Side-chain swaps in a minibinder against a DUF3331 domain-containing protein

Target, a DUF3331 domain-containing protein: MTTLDCLPLIGANGLRIEILEHSDTTLVIRWVEPGRCHYGEQRWRRRSAHTSGTCAVSRRKIRRGDAVFKPAERPAPANASAMIAAEVLEHALAA

Starting binder: SIERMLRQLREELKKEGVEASEALEEIRRELKKSDMARVRVRNYSIFVMRDGEGGYFFLLRRLKQ

Structure prediction before any mutation:
Amino acid sequence: MTTLDCLPLIGANGLRIEILEHSDTTLVIRWVEPGRCHYGEQRWRRRSAHTSGTCAVSRRKIRRGDAVFKPAERPAPANASAMIAAEVLEHALAA
Amino acid sequence: SIERMLRQLREELKKEGVEASEALEEIRRELKKSDMARVRVRNYSIFVMRDGEGGYFFLLRRLKQ
Repeated sequence: MTTLDCLPLIGANGLRIEILEHSDTTLVIRWVEPGRCHYGEQRWRRRSAHTSGTCAVSRRKIRRGDAVFKPAERPAPANASAMIAAEVLEHALAA
Repeated sequence: SIERMLRQLREELKKEGVEASEALEEIRRELKKSDMARVRVRNYSIFVMRDGEGGYFFLLRRLKQ
């Protein structure tokens, strides 16, 4: 796991995402969705997308089979269906 | 819009005490020919990417990890 010093990403509708740590298989983030949920430290795992959707960071389309990170904690969090495209993170976190 | 994103980015860098005029101009130039840009200023890395909604997002990363 690599610890990151990133300032918060500000997404659509007030969503705030802070990337805290990452590896090839694991992502640790802070997720703040005003009026819905707040996770100060949430573990996400790399998976293949089983359905299409939208990347929470880039708002770009995710297709079935794309490499994504998804929340991996139990019980299922309010944002359990959220996805972040692995490709977007590879670009954003490149040294 | 690109100009709104650049204004927001300048404000975030100002909070960090970073003067950003040259970096923002470089980002503007790169975004004319790509949907993403990466620029360094002092000990910060700035990544910008066109999002799926017709706007942009940025990631500001401090490099003294």

None of these binders was made or assayed; all structures and binding effects are computed predictions.

Mutant 1 has arginine in place of Glu16, a residue in the binder's first helix that rests against target Leu7. Predicted affinity is lower, and the starting design remains the baseline. Arg16 finds no lasting partner, the binder shifts, and its Leu60 loses a backbone hydrogen bond to target Leu7. The cost may come from disturbing that backbone pairing.

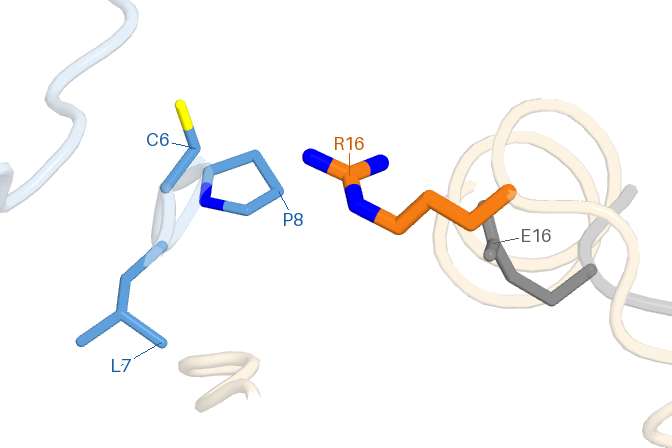
Arginine (orange) in place of binder Glu16 (gray), with target Cys6, Leu7 and Pro8 in blue. Here and below, any dashes link polar atoms that lie close in one sampled model; the discussion ignores those that don't recur across predictions.

Mutant 2 puts histidine in place of Arg62, in the binder's third strand. The arginine lies against target Asp5, holding it by a salt bridge and a backbone hydrogen bond. The modelled interaction gets much weaker. His62 keeps no stable contact, and the binder moves, again breaking the bond between its Leu60 and target Leu7. A shorter, mostly neutral ring probably cannot anchor the aspartate.

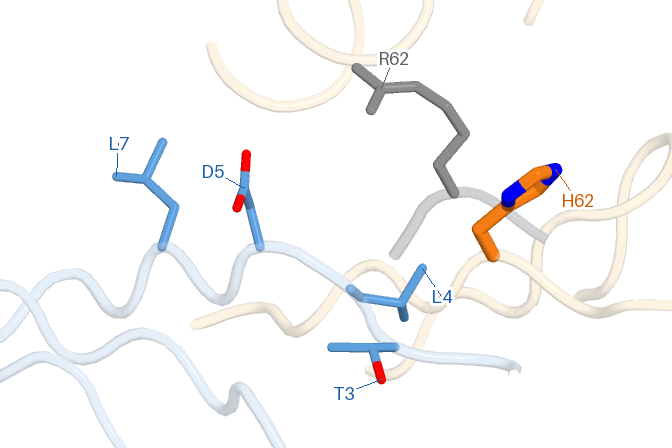
Histidine in place of binder Arg62, with target Leu4, Asp5 and Leu7.

Mutant 3 has alanine in place of the same Arg62, the partner of target Asp5. This swap is expected to reduce affinity. The binder shifts, and its Ala62 only grazes target Leu4 and Asp5. Both replacements lose the backbone bond along with the salt bridge, suggesting that the charged side chain helps hold the backbones together.

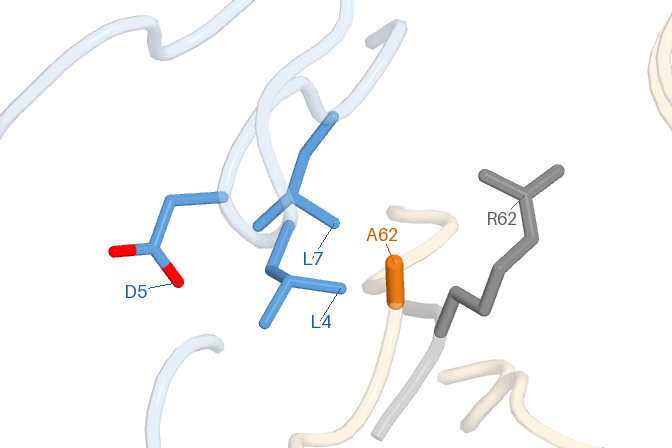
Alanine in place of binder Arg62, with target Leu4, Asp5 and Leu7.

Mutant 4 carries histidine in place of Leu59, a third-strand residue touching target Cys6, Leu9 and Ala92. Predicted binding is sharply reduced. His59 loses target Cys6 but keeps the other two and hydrogen bonds to the Ala92 backbone. Although contacts also appear elsewhere, a bulky polar ring seems poorly suited to these nonpolar neighbours.

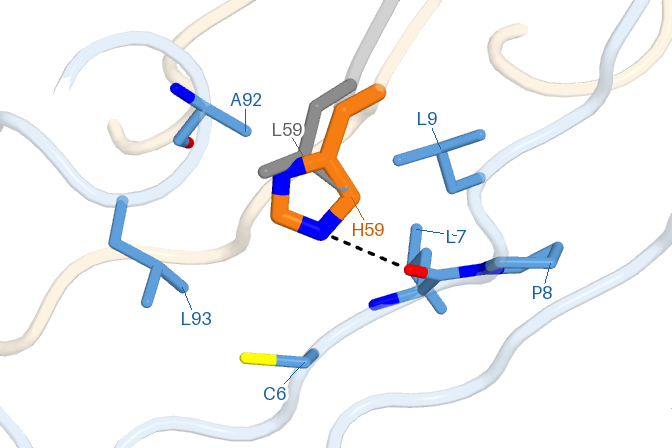
Histidine in place of binder Leu59, with target Cys6, Leu9 and Ala92.

Mutant 5 has serine in place of Arg38, which reaches from the first strand to lie on target Ala94 and hydrogen bond to the backbone there and at His91. It is predicted to bind more weakly. Ser38 merely brushes target Ala95 and is presumably too short to reach the backbone at the end of that target helix.

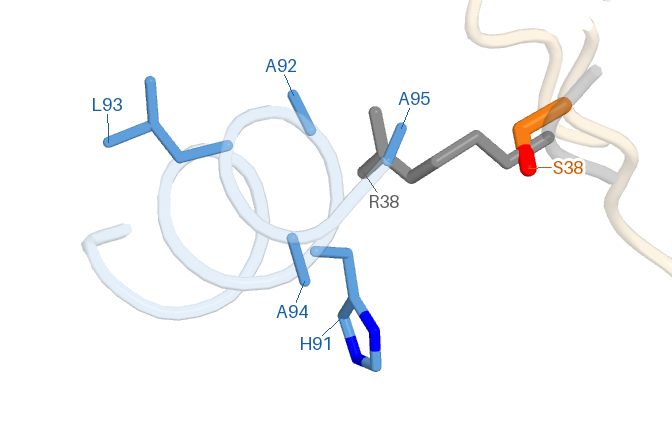
Serine in place of binder Arg38, with target His91, Ala94 and Ala95.

Mutant 6 puts asparagine in place of Asp51, a second-strand residue in glancing contact with target Ser58, Arg59 and Arg60. Predicted binding is essentially unchanged, and the swap is not kept. Asn51 settles against target Arg59, so the negative charge apparently adds little in this arrangement.

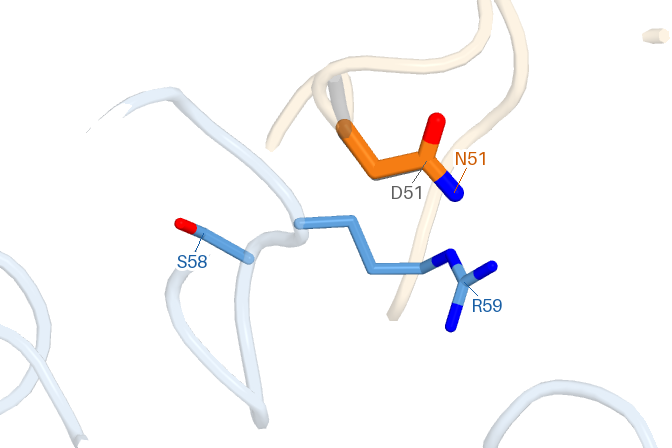
Asparagine in place of binder Asp51, with target Ser58 and Arg59.

Mutant 7 has tyrosine in place of Glu53, a loop residue that leans on target Arg59 and forms a salt bridge with it. Predicted affinity is lower. Tyr53 still touches the arginine but cannot pair with its charge, which likely explains part of the drop. Binder Arg38 also lets go of target Ala94.

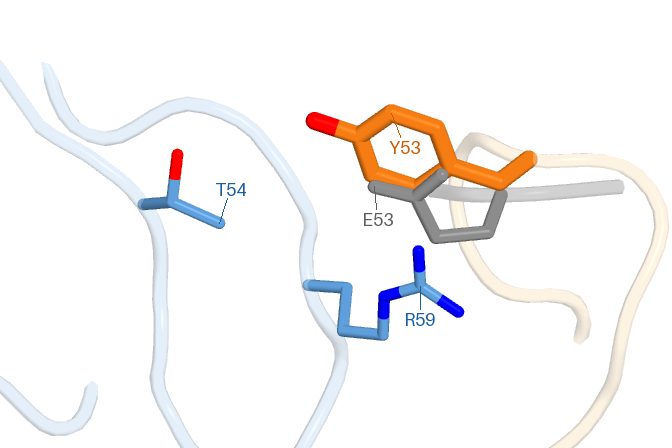
Tyrosine in place of binder Glu53, with target Thr54 and Arg59.

Mutant 8 carries serine in place of Met36, a first-strand residue lying against target His91. The modelled interaction gets weaker. Ser36 has no persistent contact, and binder Met49 parts from target Arg60. The small polar side chain probably cannot cover the histidine ring as methionine does.

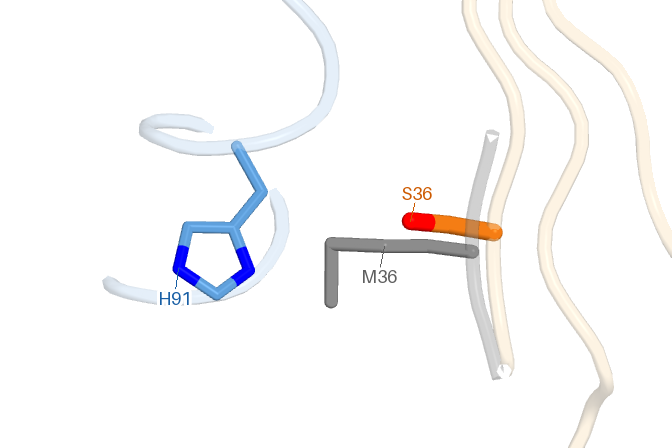
Serine in place of binder Met36, with target His91.

Mutant 9 has leucine in place of Arg61, a third-strand residue that touches target Cys6 and hydrogen bonds to the backbone of target Leu93. The swap is expected to reduce affinity. Leu61 meets target Leu4 and Cys6, but its side chain cannot donate a hydrogen bond. Binder Arg38 also loses its bond to target Ala94, so a looser hold on that helix end is a plausible cause.

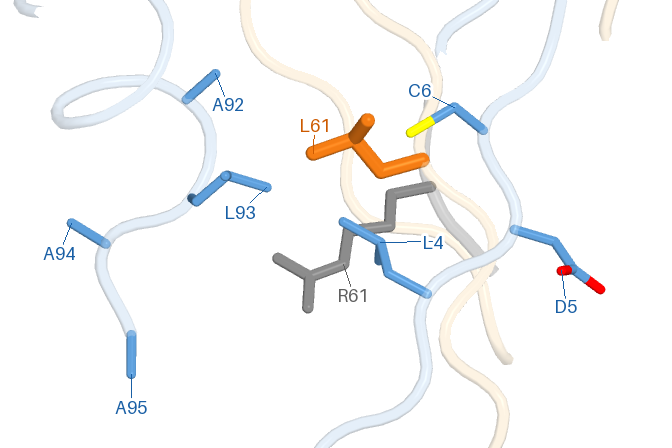
Leucine in place of binder Arg61, with target Leu4, Cys6 and Leu93.

Mutant 10 puts leucine in place of Phe57, which sits in the third strand against target Leu9, Val57 and Ser58. Predicted affinity is about the same, and the baseline keeps phenylalanine. The leucine retains target Val57 and Ser58 but loses Leu9, while binder Met49 picks up target Ser58. A smaller hydrophobic side chain appears sufficient here.

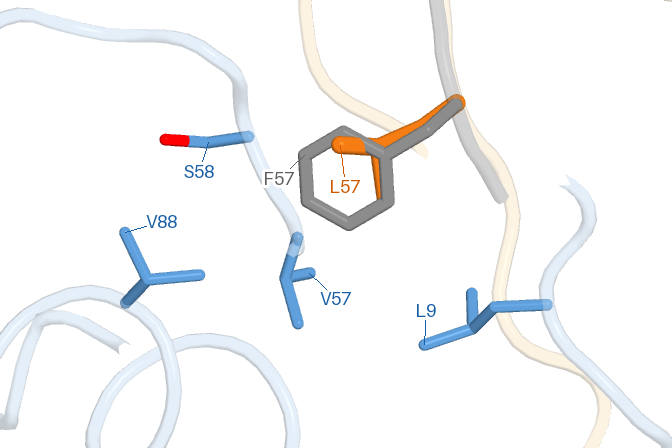
Leucine in place of binder Phe57, with target Leu9, Val57, Ser58 and Val88.

Mutant 11 has valine in place of Phe47, whose ring extends from the second strand onto target His91 and Ala92. Predicted binding is reduced. Val47 reaches only the alanine; binder Met36 also leaves target His91, and binder Asp35 loses its salt bridge to target Arg60. The large ring may help support these surrounding contacts.

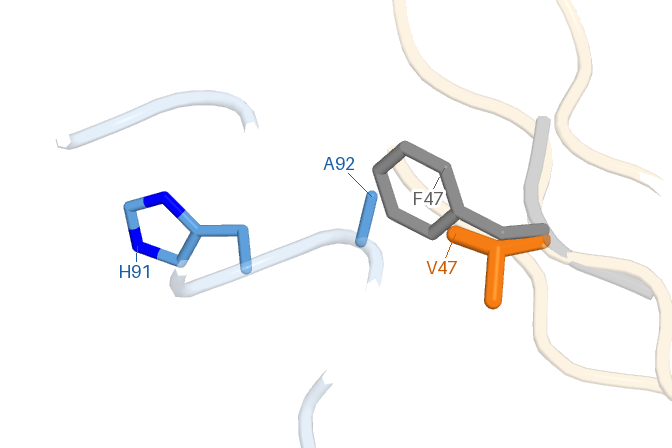
Valine in place of binder Phe47, with target His91 and Ala92.

Mutant 12 carries serine in place of that same Phe47, over target His91 and Ala92. It is predicted to bind far more weakly. The complex cannot be modelled reliably, so its contacts are unknown. Taken with valine, the result suggests that this position needs nonpolar bulk.

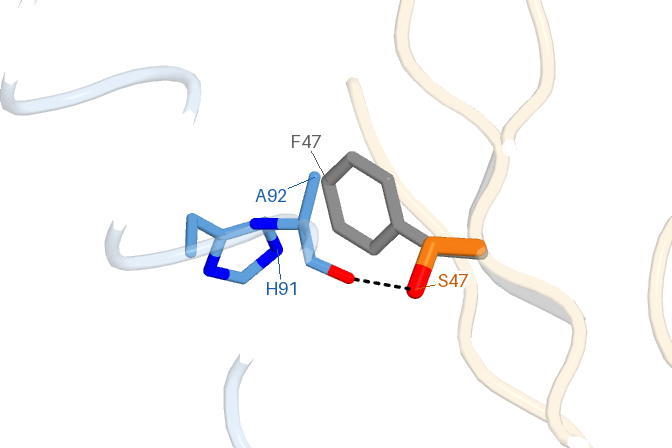
Serine in place of binder Phe47, with target His91 and Ala92.

Mutant 13 has alanine in place of Leu59, the third-strand contact for target Cys6, Leu9 and Ala92. Predicted affinity is much higher, and this mutant becomes the baseline. Ala59 touches only target Ala92, and the binder repositions. Its Glu12 now meets target Leu9 and forms a salt bridge with target Arg16, while its Asp51 hydrogen bonds to target Asn13. Some contacts go, including binder Phe47 with target Ala92 and binder Met49 with target Arg60. The small side chain probably allows a fit that leucine and histidine obstruct.

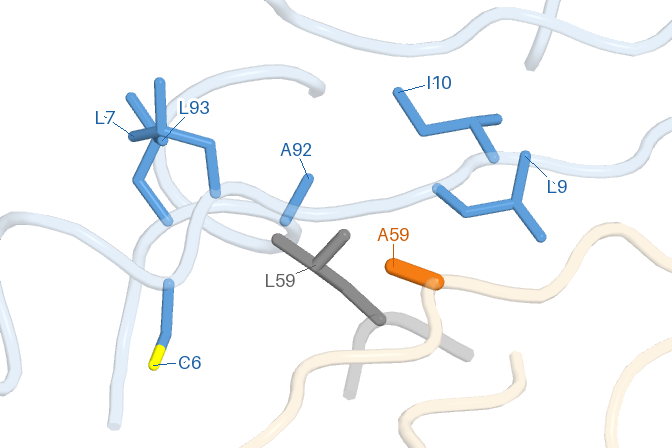
Alanine in place of binder Leu59, with target Cys6, Leu9 and Ala92.

Mutant 14 puts proline in place of Phe57, which in the new baseline contacts target Ala12, Val57, Ser58 and Val88. The modelled interaction gets far weaker. No trustworthy placement of the binder emerges, leaving the reason uncertain. Unlike leucine, proline removes a backbone hydrogen-bond donor and may distort the third strand.

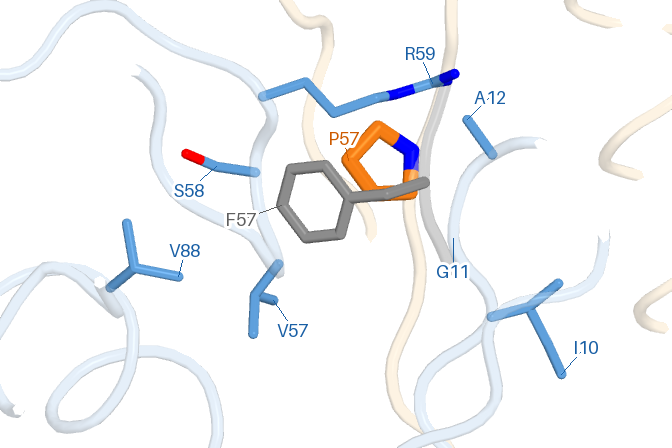
Proline in place of binder Phe57, with target Ala12, Val57, Ser58 and Val88.

Mutant 15 has lysine in place of Arg61, which now touches target Pro8 and hydrogen bonds to the target backbone at Cys6 and Leu93. The swap is expected to enhance affinity and joins Ala59 in the baseline. Lys61 keeps the bond to target Leu93 and lies against target Cys6, Pro8 and Ala95, while binder Arg4 gains a hydrogen bond to the backbone of target Asn13. Lysine's slimmer tip may fit better while retaining the charged donor that leucine lacks.

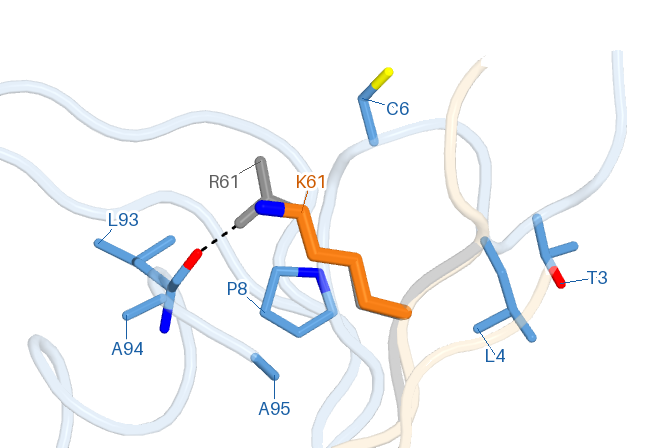
Lysine in place of binder Arg61, with target Cys6, Pro8, Leu93 and Ala95.

Mutant 16 carries lysine in place of Glu12, the first-helix residue that touches target Leu9 and forms a salt bridge with target Arg16. Predicted binding is greatly reduced. Lys12 holds no steady contact, and the binder shifts, separating its Arg4 from target Asn13 and its Gln8 from target Gly11. Repulsion from target Arg16 likely displaces the helix, and contacts regained elsewhere do not compensate.

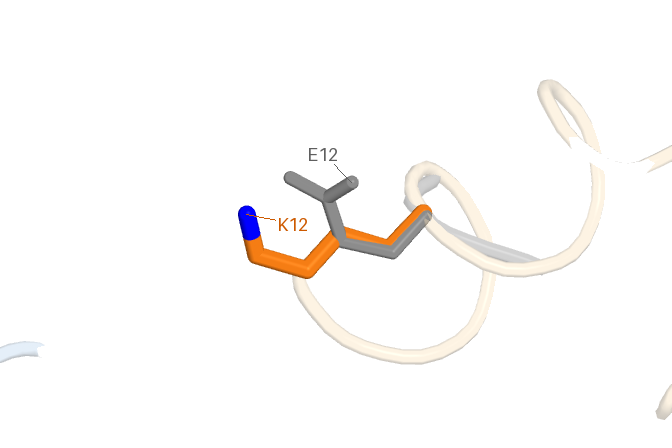
Lysine in place of binder Glu12, with the baseline binder overlaid on the new pose and no target residue near enough to draw.

Mutant 17 has tyrosine in place of Phe58, a third-strand residue that rests on target Gly11 and pairs with its backbone. Predicted affinity hardly moves, and the swap is not adopted. Tyr58 keeps both interactions, suggesting that the hydroxyl matters little. Elsewhere, contacts gained with target His91 may offset those the binder's helix loses with target Gly11 and Asn13.

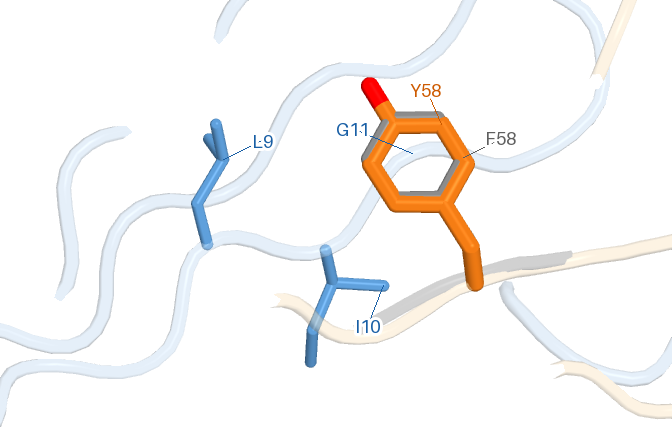
Tyrosine in place of binder Phe58, with target Leu9, Ile10 and Gly11.

The best design overall is mutant 15, with alanine in place of Leu59 and lysine in place of Arg61. It is predicted to bind much more tightly than the starting binder, and its interface is modelled with confidence.

Final binder: SIERMLRQLREELKKEGVEASEALEEIRRELKKSDMARVRVRNYSIFVMRDGEGGYFFALKRLKQ

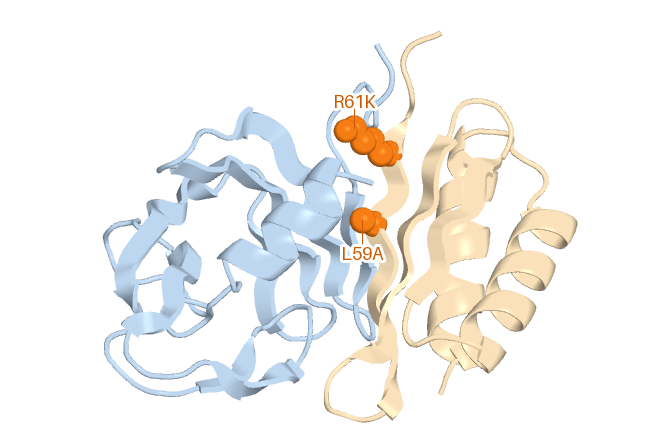
The final complex, with the target pale blue, the binder pale orange, and binder Ala59 and Lys61 as orange spheres.

The predictions favor a binder whose third strand pairs with the target's backbone. In the final model, binder Phe58, Leu60 and Arg62 bond to target Gly11, Leu9 and Cys6, respectively, a different register from the start. Along this binder strand, the preferred side chains are hydrophobic at 57, small at 59 and lysine at 61, with either phenylalanine or tyrosine at 58. On the binder's helix, they favor an acid at 12 facing target Arg16.

Swaps made only on the starting binder also favor keeping its Phe47 and Met36 for target His91, its Arg38 for the backbone around target Ala94, its Glu53 for target Arg59, and its Arg62 for target Asp5. Several of these contacts change or disappear in the final model, so their value there is less certain. The binder swaps most worth avoiding, by predicted affinity, are lysine at 12, serine at 47, proline at 57, and histidine at 59 or 62.